Biochemist: The target is probable thymidylate kinase 1 from Saccharolobus solfataricus.

Target sequence: MQKLIAIEGIDGSGKTTLANLLKEHLESKMKLNVIVTREPFSEDIIKLIEKIGWNDPILLVLLFAADREIHVNWLSKIKDADLIILDRYYFSSIAYQGALGVDEQWIKMVNSYFPKPDMVILLDLPIEVAISRIKNDKFNFEEKIKSLAKVREKYLKLAKEYNFYVVDASKDKNEVLEQAIKIIQKNLF

Starting minibinder sequence: MEEKAKRLAERMTADEMLTYFKFAAALYYYEKGEISDEELEEVLDDLRAFFDDVLGSDDFSGMSNDEMMELSRYVAAYILYGDGAPAYLARQ

Predicted structure:
Amino acid sequence: MQKLIAIEGIDGSGKTTLANLLKEHLESKMKLNVIVTREPFSEDIIKLIEKIGWNDPILLVLLFAADREIHVNWLSKIKDADLIILDRYYFSSIAYQGALGVDEQWIKMVNSYFPKPDMVILLDLPIEVAISRIKNDKFNFEEKIKSLAKVREKYLKLAKEYNFYVVDASKDKNEVLEQAIKIIQKNLF
Amino acid sequence: MEEKAKRLAERMTADEMLTYFKFAAALYYYEKGEISDEELEEVLDDLRAFFDDVLGSDDFSGMSNDEMMELSRYVAAYILYGDGAPAYLARQ
């Protein structure tokens, strides 16, 4: 049976690193076929967001939802994976665009047709640590820093609402990996 | 202390904010027992010099370690919350 995990967290939380380390571990130790993929998925939609900028949160909800439909259609064609790991999913829209003032119930409605993940792992850490890990090579970096505290608060609220597995991502990456493996082995398989 | 933190937060560029949060992360790890007292001394000396550079001042070289750690909490709050920093700090 194909399982779907989402890894969520603010910028600097180490989602991509964890996703890749999980794939390596689960394939080598459990002989699972693991696919790692990420959102945003479509290069065309990524380029559109970069062109129009990050200043229209309603448009961002709609563009990320359109991207997600493309992504989910691609996922539906995968037949031989035991586990799919998503590096961000629709909870990212709720957290990030919700932090910008967009109504959470509307964001949930826009995303209501997408498949629910079997598990969500939230990588949580202090804002100071998250920001210290971010490279200053992205457009609108300063605006993003100032919003991260609100985004973290949104994620922690979602964790209670949707029963996310919260992991302390301020720890070393191998400790984070060990915790995530335990969560997956105990609760998913 | 609050006025100094607000002025620092208002004067920092994006690159300076990034540098500042590396100091703030180190202070977090000290509080968790992950860095030594000797490492803390070095971090705080560098942070004093960094704050002096931001304001073009000599105001921070004589501040105690405890004062610098408290000031850092205030600076982070003003960078992240602006006018909301007093309410945030009251909750801590």
């Amino acid at each position: 049976m194909q399982k779907l995990i989402a890894i969520e967290g603010i910028d600097g939380s180490g989602k991509t690193t964890l996703a890749n380390l999980l794939k390596e571990h689960l394939e080598s130790k459990m002989k699972l076929n693991v696919i790692v993929t990420r959102e945003p998925f479509s290069e065309d939609i990524i380029k559109l967001i970069e062109k129009i900028g990050w200043n229209d949160p309603i448009l961002l909800v709609l563009l990320f939802a359109a991207d997600r439909e493309i992504h989910v259609n691609w996922l539906s064609k995968i037949k031989d994976a035991d586990l799919i790991i998503l590096d961000r999913y629709y909870f990212s829209s709720i957290a990030y665009q919700g932090a910008l003032g967009v109504d959470e119930q509307w964001i949930k409605m826009v995303n209501s047709y997408f498949p629910k993940p079997d598990m969500v792992i939230l990588l949580d850490l202090p804002i100071e640590v998250a920001i210290s890990r971010i490279k200053n090579d992205k457009f609108n970096f300063e605006e993003k820093i100032k919003s991260l505290a609100k985004v973290r608060e949104k994620y922690l609220k979602l964790a209670k609402e949707y029963n996310f597995y919260v992991v302390d991502a301020s720890k070393d990456k191998n400790e984070v990996l060990e915790q995530a493996i335990k969560i997956i082995q105990k609760n998913l398989f | 202390m609050e006025e100094k933190a607000k002025r620092l937060a208002e004067r920092m560029t994006a690159d300076e904010m990034l540098t500042y949060f590396k100091f703030a992360a180190a202070l977090y790890y000290y509080e968790k027992g992950e860095i030594s007292d000797e490492e803390l001394e070095e971090v705080l000396d560098d942070l004093r010099a960094f704050f002096d550079d931001v304001l073009g001042s000599d105001d921070f070289s004589g501040m105690s370690n405890d004062e610098m750690m408290e000031l850092s909490r205030y600076v982070a709050a003003y960078i992240l919350y602006g006018d909301g920093a007093p309410a945030y700090l009251a909750r801590q």

Structural biologist: All structures and binding effects here are computed, not measured.

Biochemist: Does L to F at position 80 of the binder send predicted binding up, down or nowhere?

Structural biologist: Down. L80, in helix 4, rests against target I127. Phenylalanine keeps that contact and also reaches I131, I145 and A149. The ring may fit this nonpolar patch awkwardly despite touching more of it, so leucine stays.

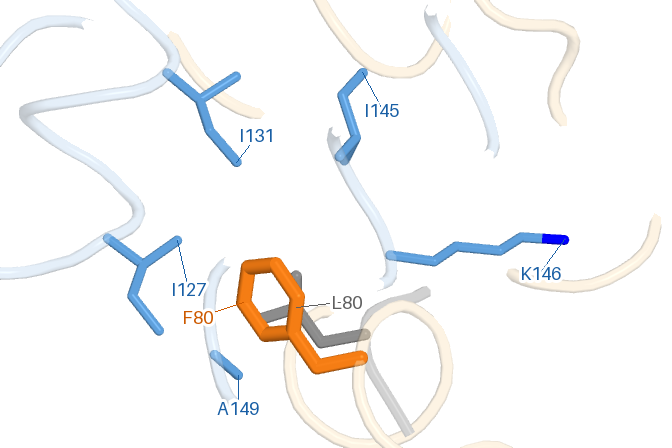
L to F at position 80 near target I127, I131, I145 and A149, with the old side chain gray, the new one orange and target residues blue. Throughout, dashed lines are the polar contacts of just the one model drawn; some don't hold up in repeat predictions, and the text doesn't count them.

Biochemist: Is it bad news to combine A to Y at position 24, A to Y at position 25 and Y to M at position 28?

Structural biologist: Yes, very bad news for predicted binding. In the binder's helix 2, A24 meets target E128, A25 meets V129, and Y28 lies against P126, V129 and S170. The mutant cannot be placed reliably on the target. Crowding by the new tyrosines is plausible, but no single mutation can be blamed.

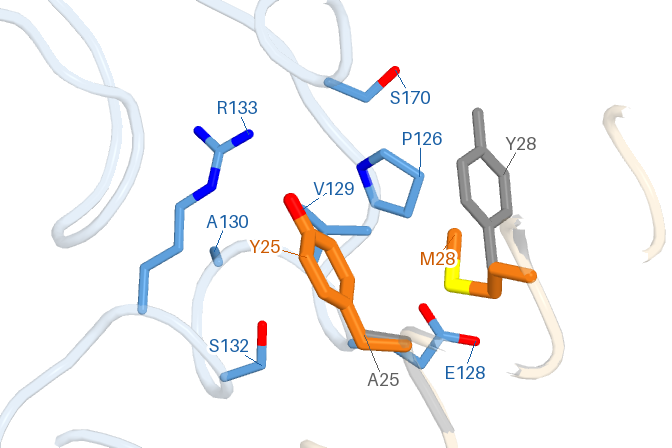
A to Y at position 25 and Y to M at position 28, overlaid on the earlier pose near target P126, V129 and S170.

Biochemist: Would you expect R to L at position 91 to loosen the binder's hold?

Structural biologist: No, the predicted hold is about the same. R91, in helix 5, only grazes target E153, and leucine makes no lasting contact. A salt bridge appears between binder K32 and target D168 without evident benefit, so the starting design stands.

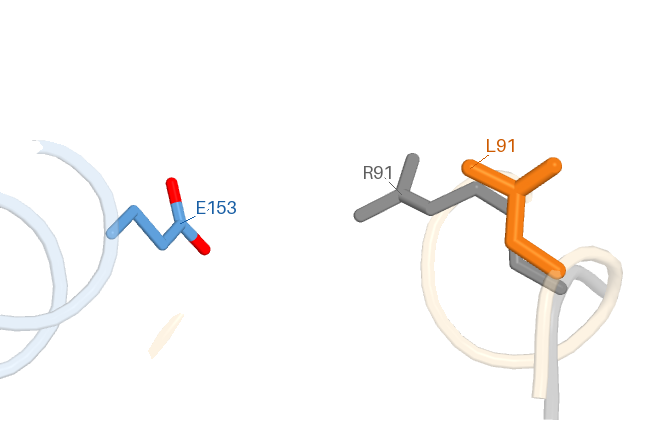
R to L at position 91, with target E153.

Biochemist: Relative to the best design so far, would A to S at position 14 raise or lower binding?

Structural biologist: Raise it, the prediction says. A14, in helix 2, just brushes target N136, whereas serine settles against target F141. Its slightly longer side chain may close a small gap beside the ring. This mutation is carried forward.

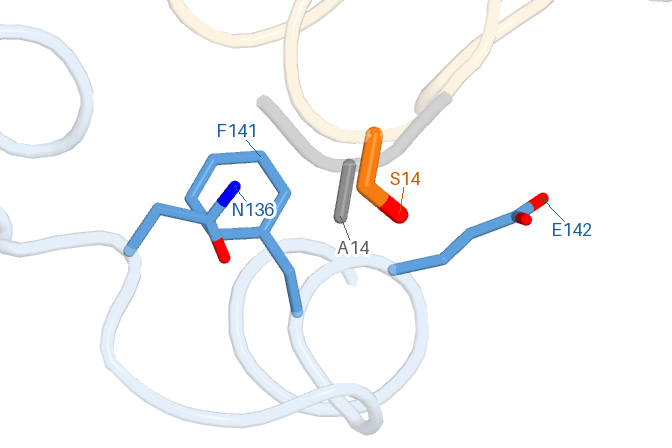
A to S at position 14, near target N136, F141 and E142.

Biochemist: Up, down or flat: what does A to H at position 25 do to binding?

Structural biologist: Sharply down, as modelled. Binder A25 sits against target V129, and with histidine there is no dependable bound arrangement. An imidazole ring probably needs more room than the methyl group leaves it.

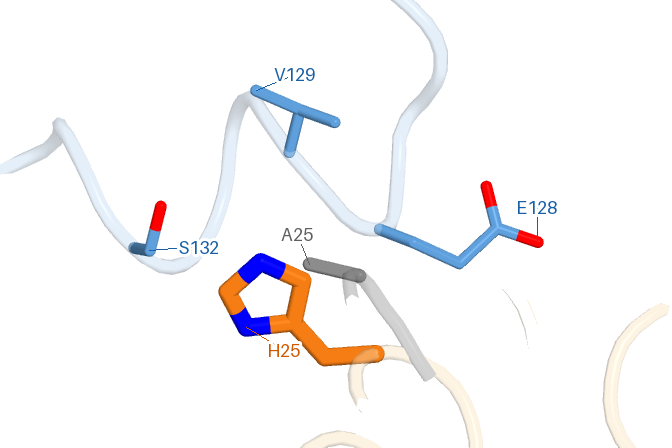
A to H at position 25, with target E128, V129 and S132.

Biochemist: Does binding suffer with S to D at position 14, D to Y at position 15 and A to G at position 24 together?

Structural biologist: Yes, predicted binding suffers greatly. Binder D14 still meets target F141 but brings a negative charge close to E142. Tyrosine loses the hydrogen bond from binder D15 to target N136, and glycine scarcely reaches target E128. Elsewhere, binder F21 gains target I145, while binder K32 approaches the similarly charged target K171. Repulsion and lost contacts could both contribute.

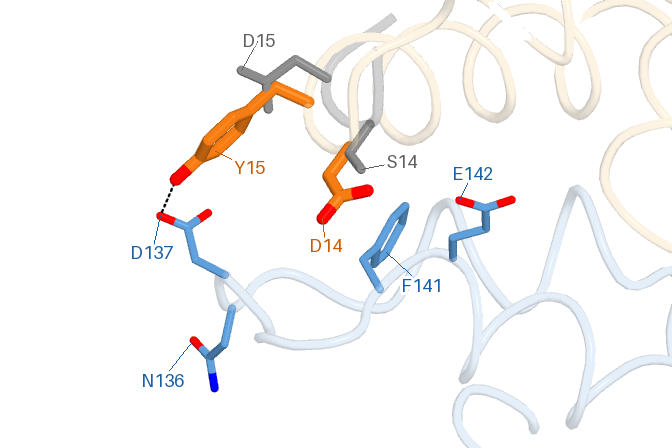
S to D at position 14 and D to Y at position 15, near target N136, F141 and E142.

Biochemist: Would D to Y at position 15 alone loosen the hold?

Structural biologist: Yes, the computed hold loosens, though less than with the triple mutant. The hydrogen bond from helix 2 to target N136 gives way to glancing contacts with N136 and K138. This polar loop seems to suit a compact carboxylate better than a large ring.

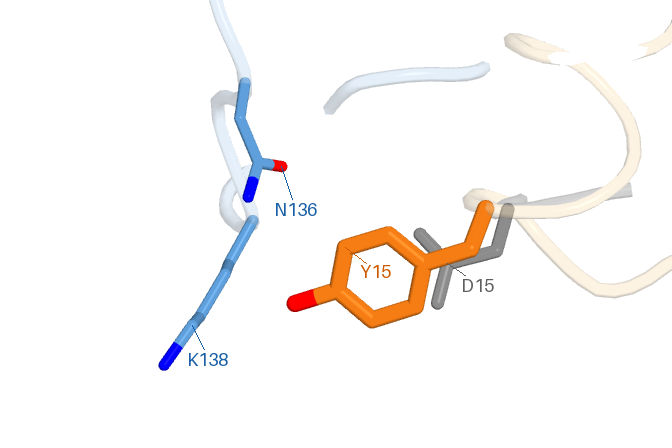
D to Y at position 15, beside target N136 and K138.

Biochemist: Should M to L at position 17 raise or lower binding?

Structural biologist: It is expected to lower it. M17, in helix 2, leans on target E142, and leucine touches F141 and I145 as well. Those contacts don't explain the loss, although flexible, unbranched methionine may adapt better to this surface.

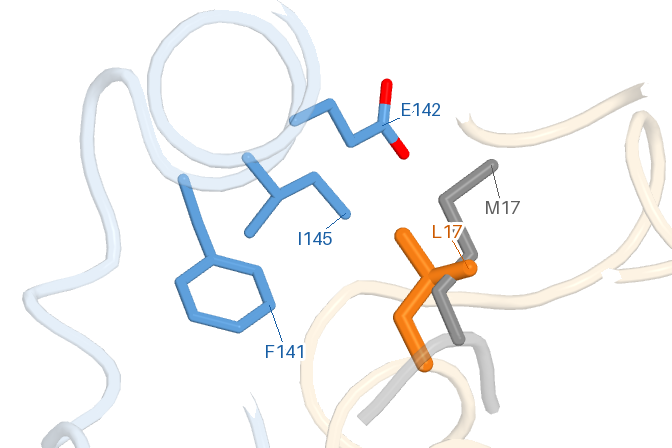
M to L at position 17, near target F141, E142 and I145.

Biochemist: With I to K at position 79, is binding up, down or flat?

Structural biologist: Far down in the prediction. I79, in helix 4, only skims target I145 and K146, while lysine forms a salt bridge with target E142. Meanwhile, target F141 loses binder S14 and gains M17. The new charge pair may come at the price of disturbing the fit nearby.

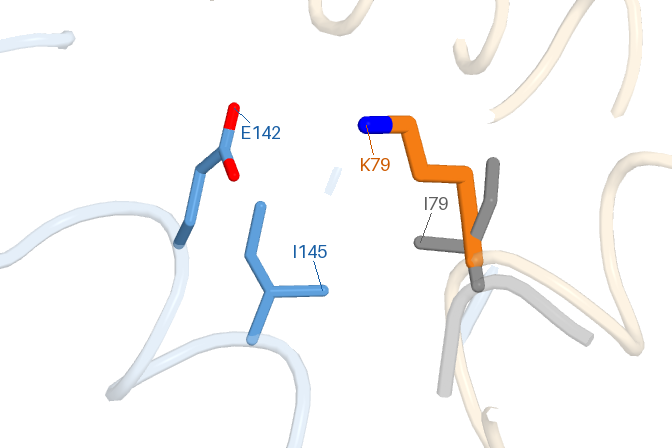
I to K at position 79, with target E142 and I145.

Biochemist: Is A to I at position 25 bad news for binding?

Structural biologist: Yes, the predicted loss is large. Where binder A25 nestles against target V129, isoleucine leaves the whole placement uncertain. Since polar histidine and nonpolar isoleucine fare alike, size is the likely problem.

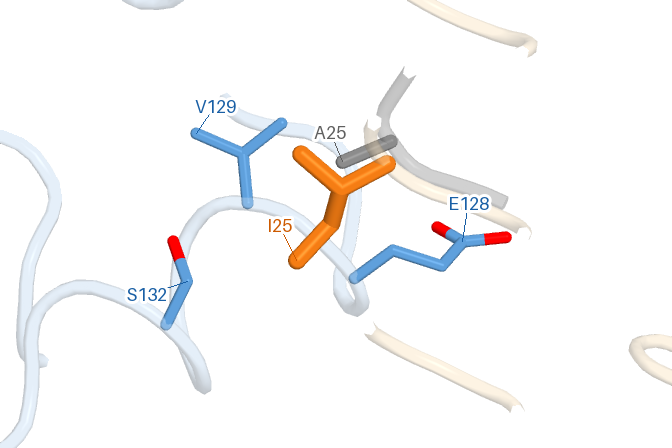
A to I at position 25, with target E128, V129 and S132.

Biochemist: Would the hold loosen with Y to F at position 20, S to L at position 57 and N to D at position 65?

Structural biologist: No, it is predicted to tighten. These binder positions lie in helix 2, a loop and helix 4, respectively, and none touches the target consistently before or after. Binder L18 does gain a contact with target S132. The effect may be indirect, and it can't be assigned to one mutation. All three are kept alongside S14.

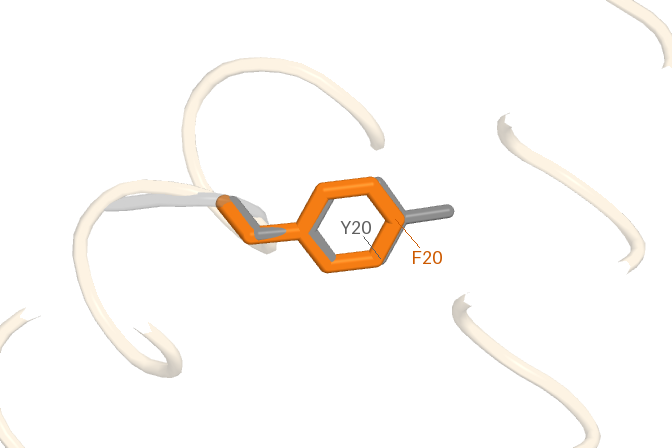
Y to F at position 20, with no target residue near enough to draw.

Biochemist: Against the best design so far, would L to I at position 80 raise or lower binding?

Structural biologist: Lower it, by the prediction. Binder L80 now spans target I127, I145 and A149, but isoleucine reaches only I127. Binder Y81 trades its hydrogen bond and packing with target E153 for contact with A149, binder L18 loses target S132, and binder M17 gains target I145. With phenylalanine also falling short, leucine's shape seems to matter beyond its hydrophobicity.

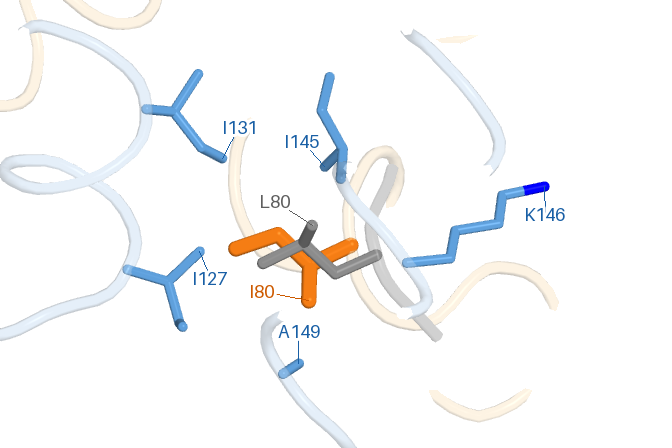
L to I at position 80, near target I127, I145 and A149.

Biochemist: Up, down or flat for L to I at position 18?

Structural biologist: Modelled binding goes down. L18, in helix 2, lies against target S132 and F141. Isoleucine keeps F141 but exchanges S132 for N136. Binder K22 also loses S132, while binder Y81 gains target A149. Branching closer to the backbone may change how the helix seats.

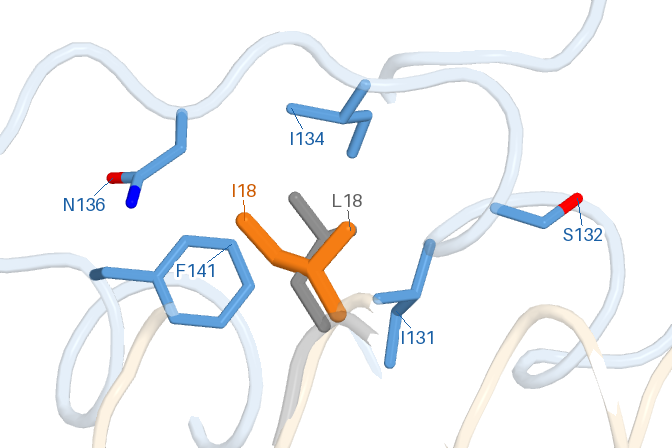
L to I at position 18, near target S132, N136 and F141.

Biochemist: Does A to K at position 76 spell trouble for binding?

Structural biologist: No, it's good news for predicted binding. A76, in helix 4, has no stable target contact, whereas the long, positive lysine reaches target E128 to form a salt bridge. Binder S14 also gains a hydrogen bond to target N136, though binder Y81 loses its packing against target E153. The charge pairing probably drives the gain, and K76 is kept.

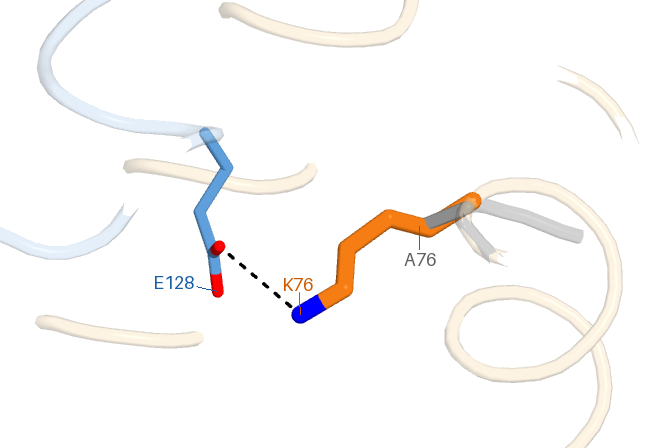
A to K at position 76, with target E128.

Biochemist: Would you expect a looser hold from S to Q at position 14, F to I at position 21 and A to H at position 24?

Structural biologist: Yes, a much looser one is predicted. Binder Q14 keeps target F141 but loses serine's hydrogen bond to N136. Binder I21 still meets target E128 and I131, and binder H24 still meets E128. Elsewhere, binder D15 and Y81 lose their hydrogen bonds to target N136 and E153, and binder L18 leaves target S132. That suggests a broader shift, with no one mutation clearly responsible.

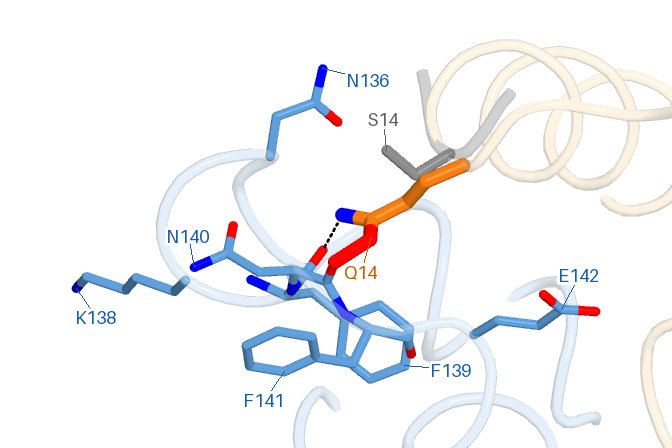
S to Q at position 14, near target N136, K138 and F141.

Biochemist: Is F to N at position 21 likely to raise or lower binding?

Structural biologist: Lower it greatly, as computed. F21, in helix 2, covers target E128 and I131, and the asparagine mutant has no trustworthy placement. A small polar amide presumably cannot replace the ring's broad nonpolar surface.

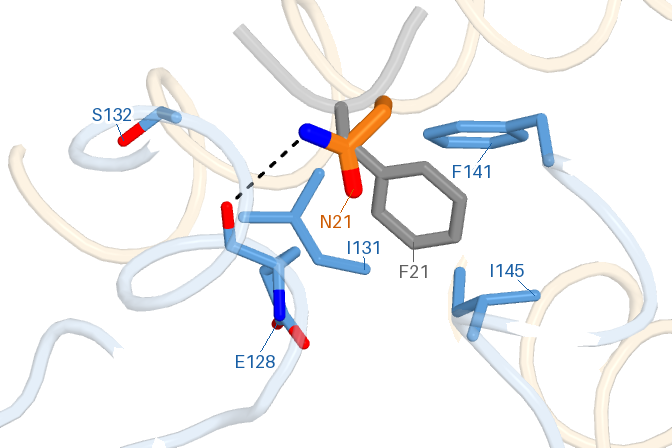
F to N at position 21, with target E128, I131, F141 and I145.

Biochemist: Take S to Q at position 14, D to T at position 15 and L to M at position 18. Up, down or flat?

Structural biologist: Predicted binding is down. Binder Q14 stays on target F141 but hydrogen bonds to the backbone of K138 instead of to N136. Threonine gives up both the hydrogen bond to target N136 and the salt bridge that binder D15 now makes with K138. Methionine keeps target F141 and swaps S132 for N136. Losing the aspartate may matter, but this mutant doesn't isolate it.

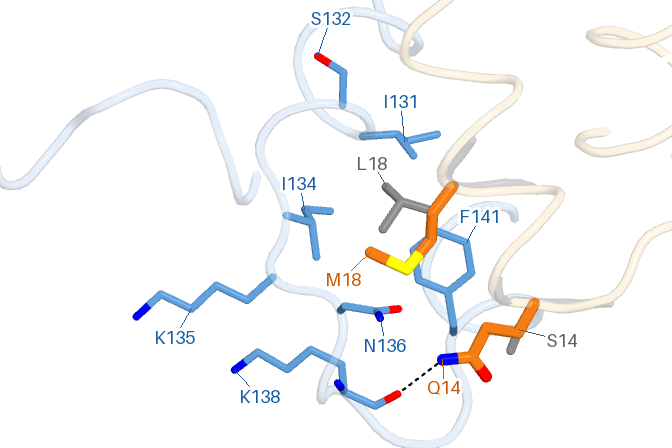
L to M at position 18 and S to Q at position 14, near target S132, N136, K138 and F141.

Biochemist: Is it bad news to combine D to E at position 15, L to Y at position 18 and L to Y at position 80?

Structural biologist: Yes, modelled binding falls steeply. Glutamate keeps the salt bridge to target K138, but binder positions 14 and 15 both lose their hydrogen bonds to target N136. Binder Y18 leaves target S132, touches I131, N136 and F141, and hydrogen bonds to the I134 backbone. Binder Y80 retains leucine's contacts and adds a hydrogen bond to target E128. Together, the larger side chains may strain the fit more than the new bonds repay.

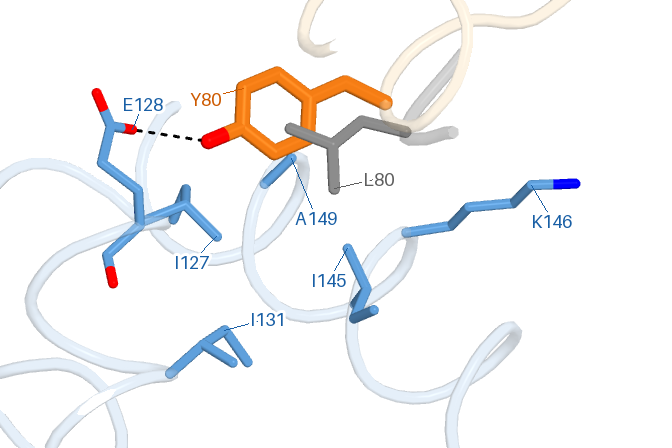
L to Y at position 80, near target I127, E128, I145 and A149.

Biochemist: Which design comes out best overall?

Structural biologist: The one combining A to S at position 14, Y to F at position 20, S to L at position 57, N to D at position 65 and A to K at position 76. It is predicted to bind far better than the start, and its interface is modelled with confidence.

Final sequence: MEEKAKRLAERMTSDEMLTFFKFAAALYYYEKGEISDEELEEVLDDLRAFFDDVLGLDDFSGMSDDEMMELSRYVKAYILYGDGAPAYLARQ

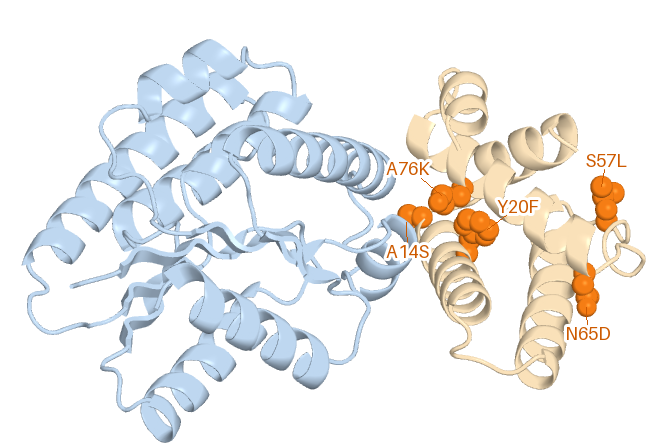
The whole final complex, with the target pale blue, the binder pale orange and side chains that differ from the start as orange spheres.

Biochemist: So what does this target want from a binder?

Structural biologist: The predictions favor a closely fitted helix 2, supported by helix 4. At one end, they prefer short polar side chains: binder S14 and D15 hydrogen bond to target N136, with S14 also against F141 and D15 paired with K138. Further along, they favor methionine at 17 against target E142, leucine at 18 against S132 and F141, phenylalanine at 21 over E128 and I131, and a small alanine at 25 facing V129. Binder K22, A24, Y28, Y29 and Y81 also make contacts, though none is tested alone.

On helix 4, the preferences are lysine at 76 for target E128 and leucine at 80 for target I127, I145 and A149. Binder F20, L57 and D65 help as a group, without steady contact.

The predictions argue against bulk at binder position 25, a small polar residue at 21, isoleucine at 18 or 80, lysine at 79 and, more tentatively, negative charge at 14. They also caution against trusting added contacts alone, since several mutants gain packing, hydrogen bonds or a salt bridge and are still expected to bind less well.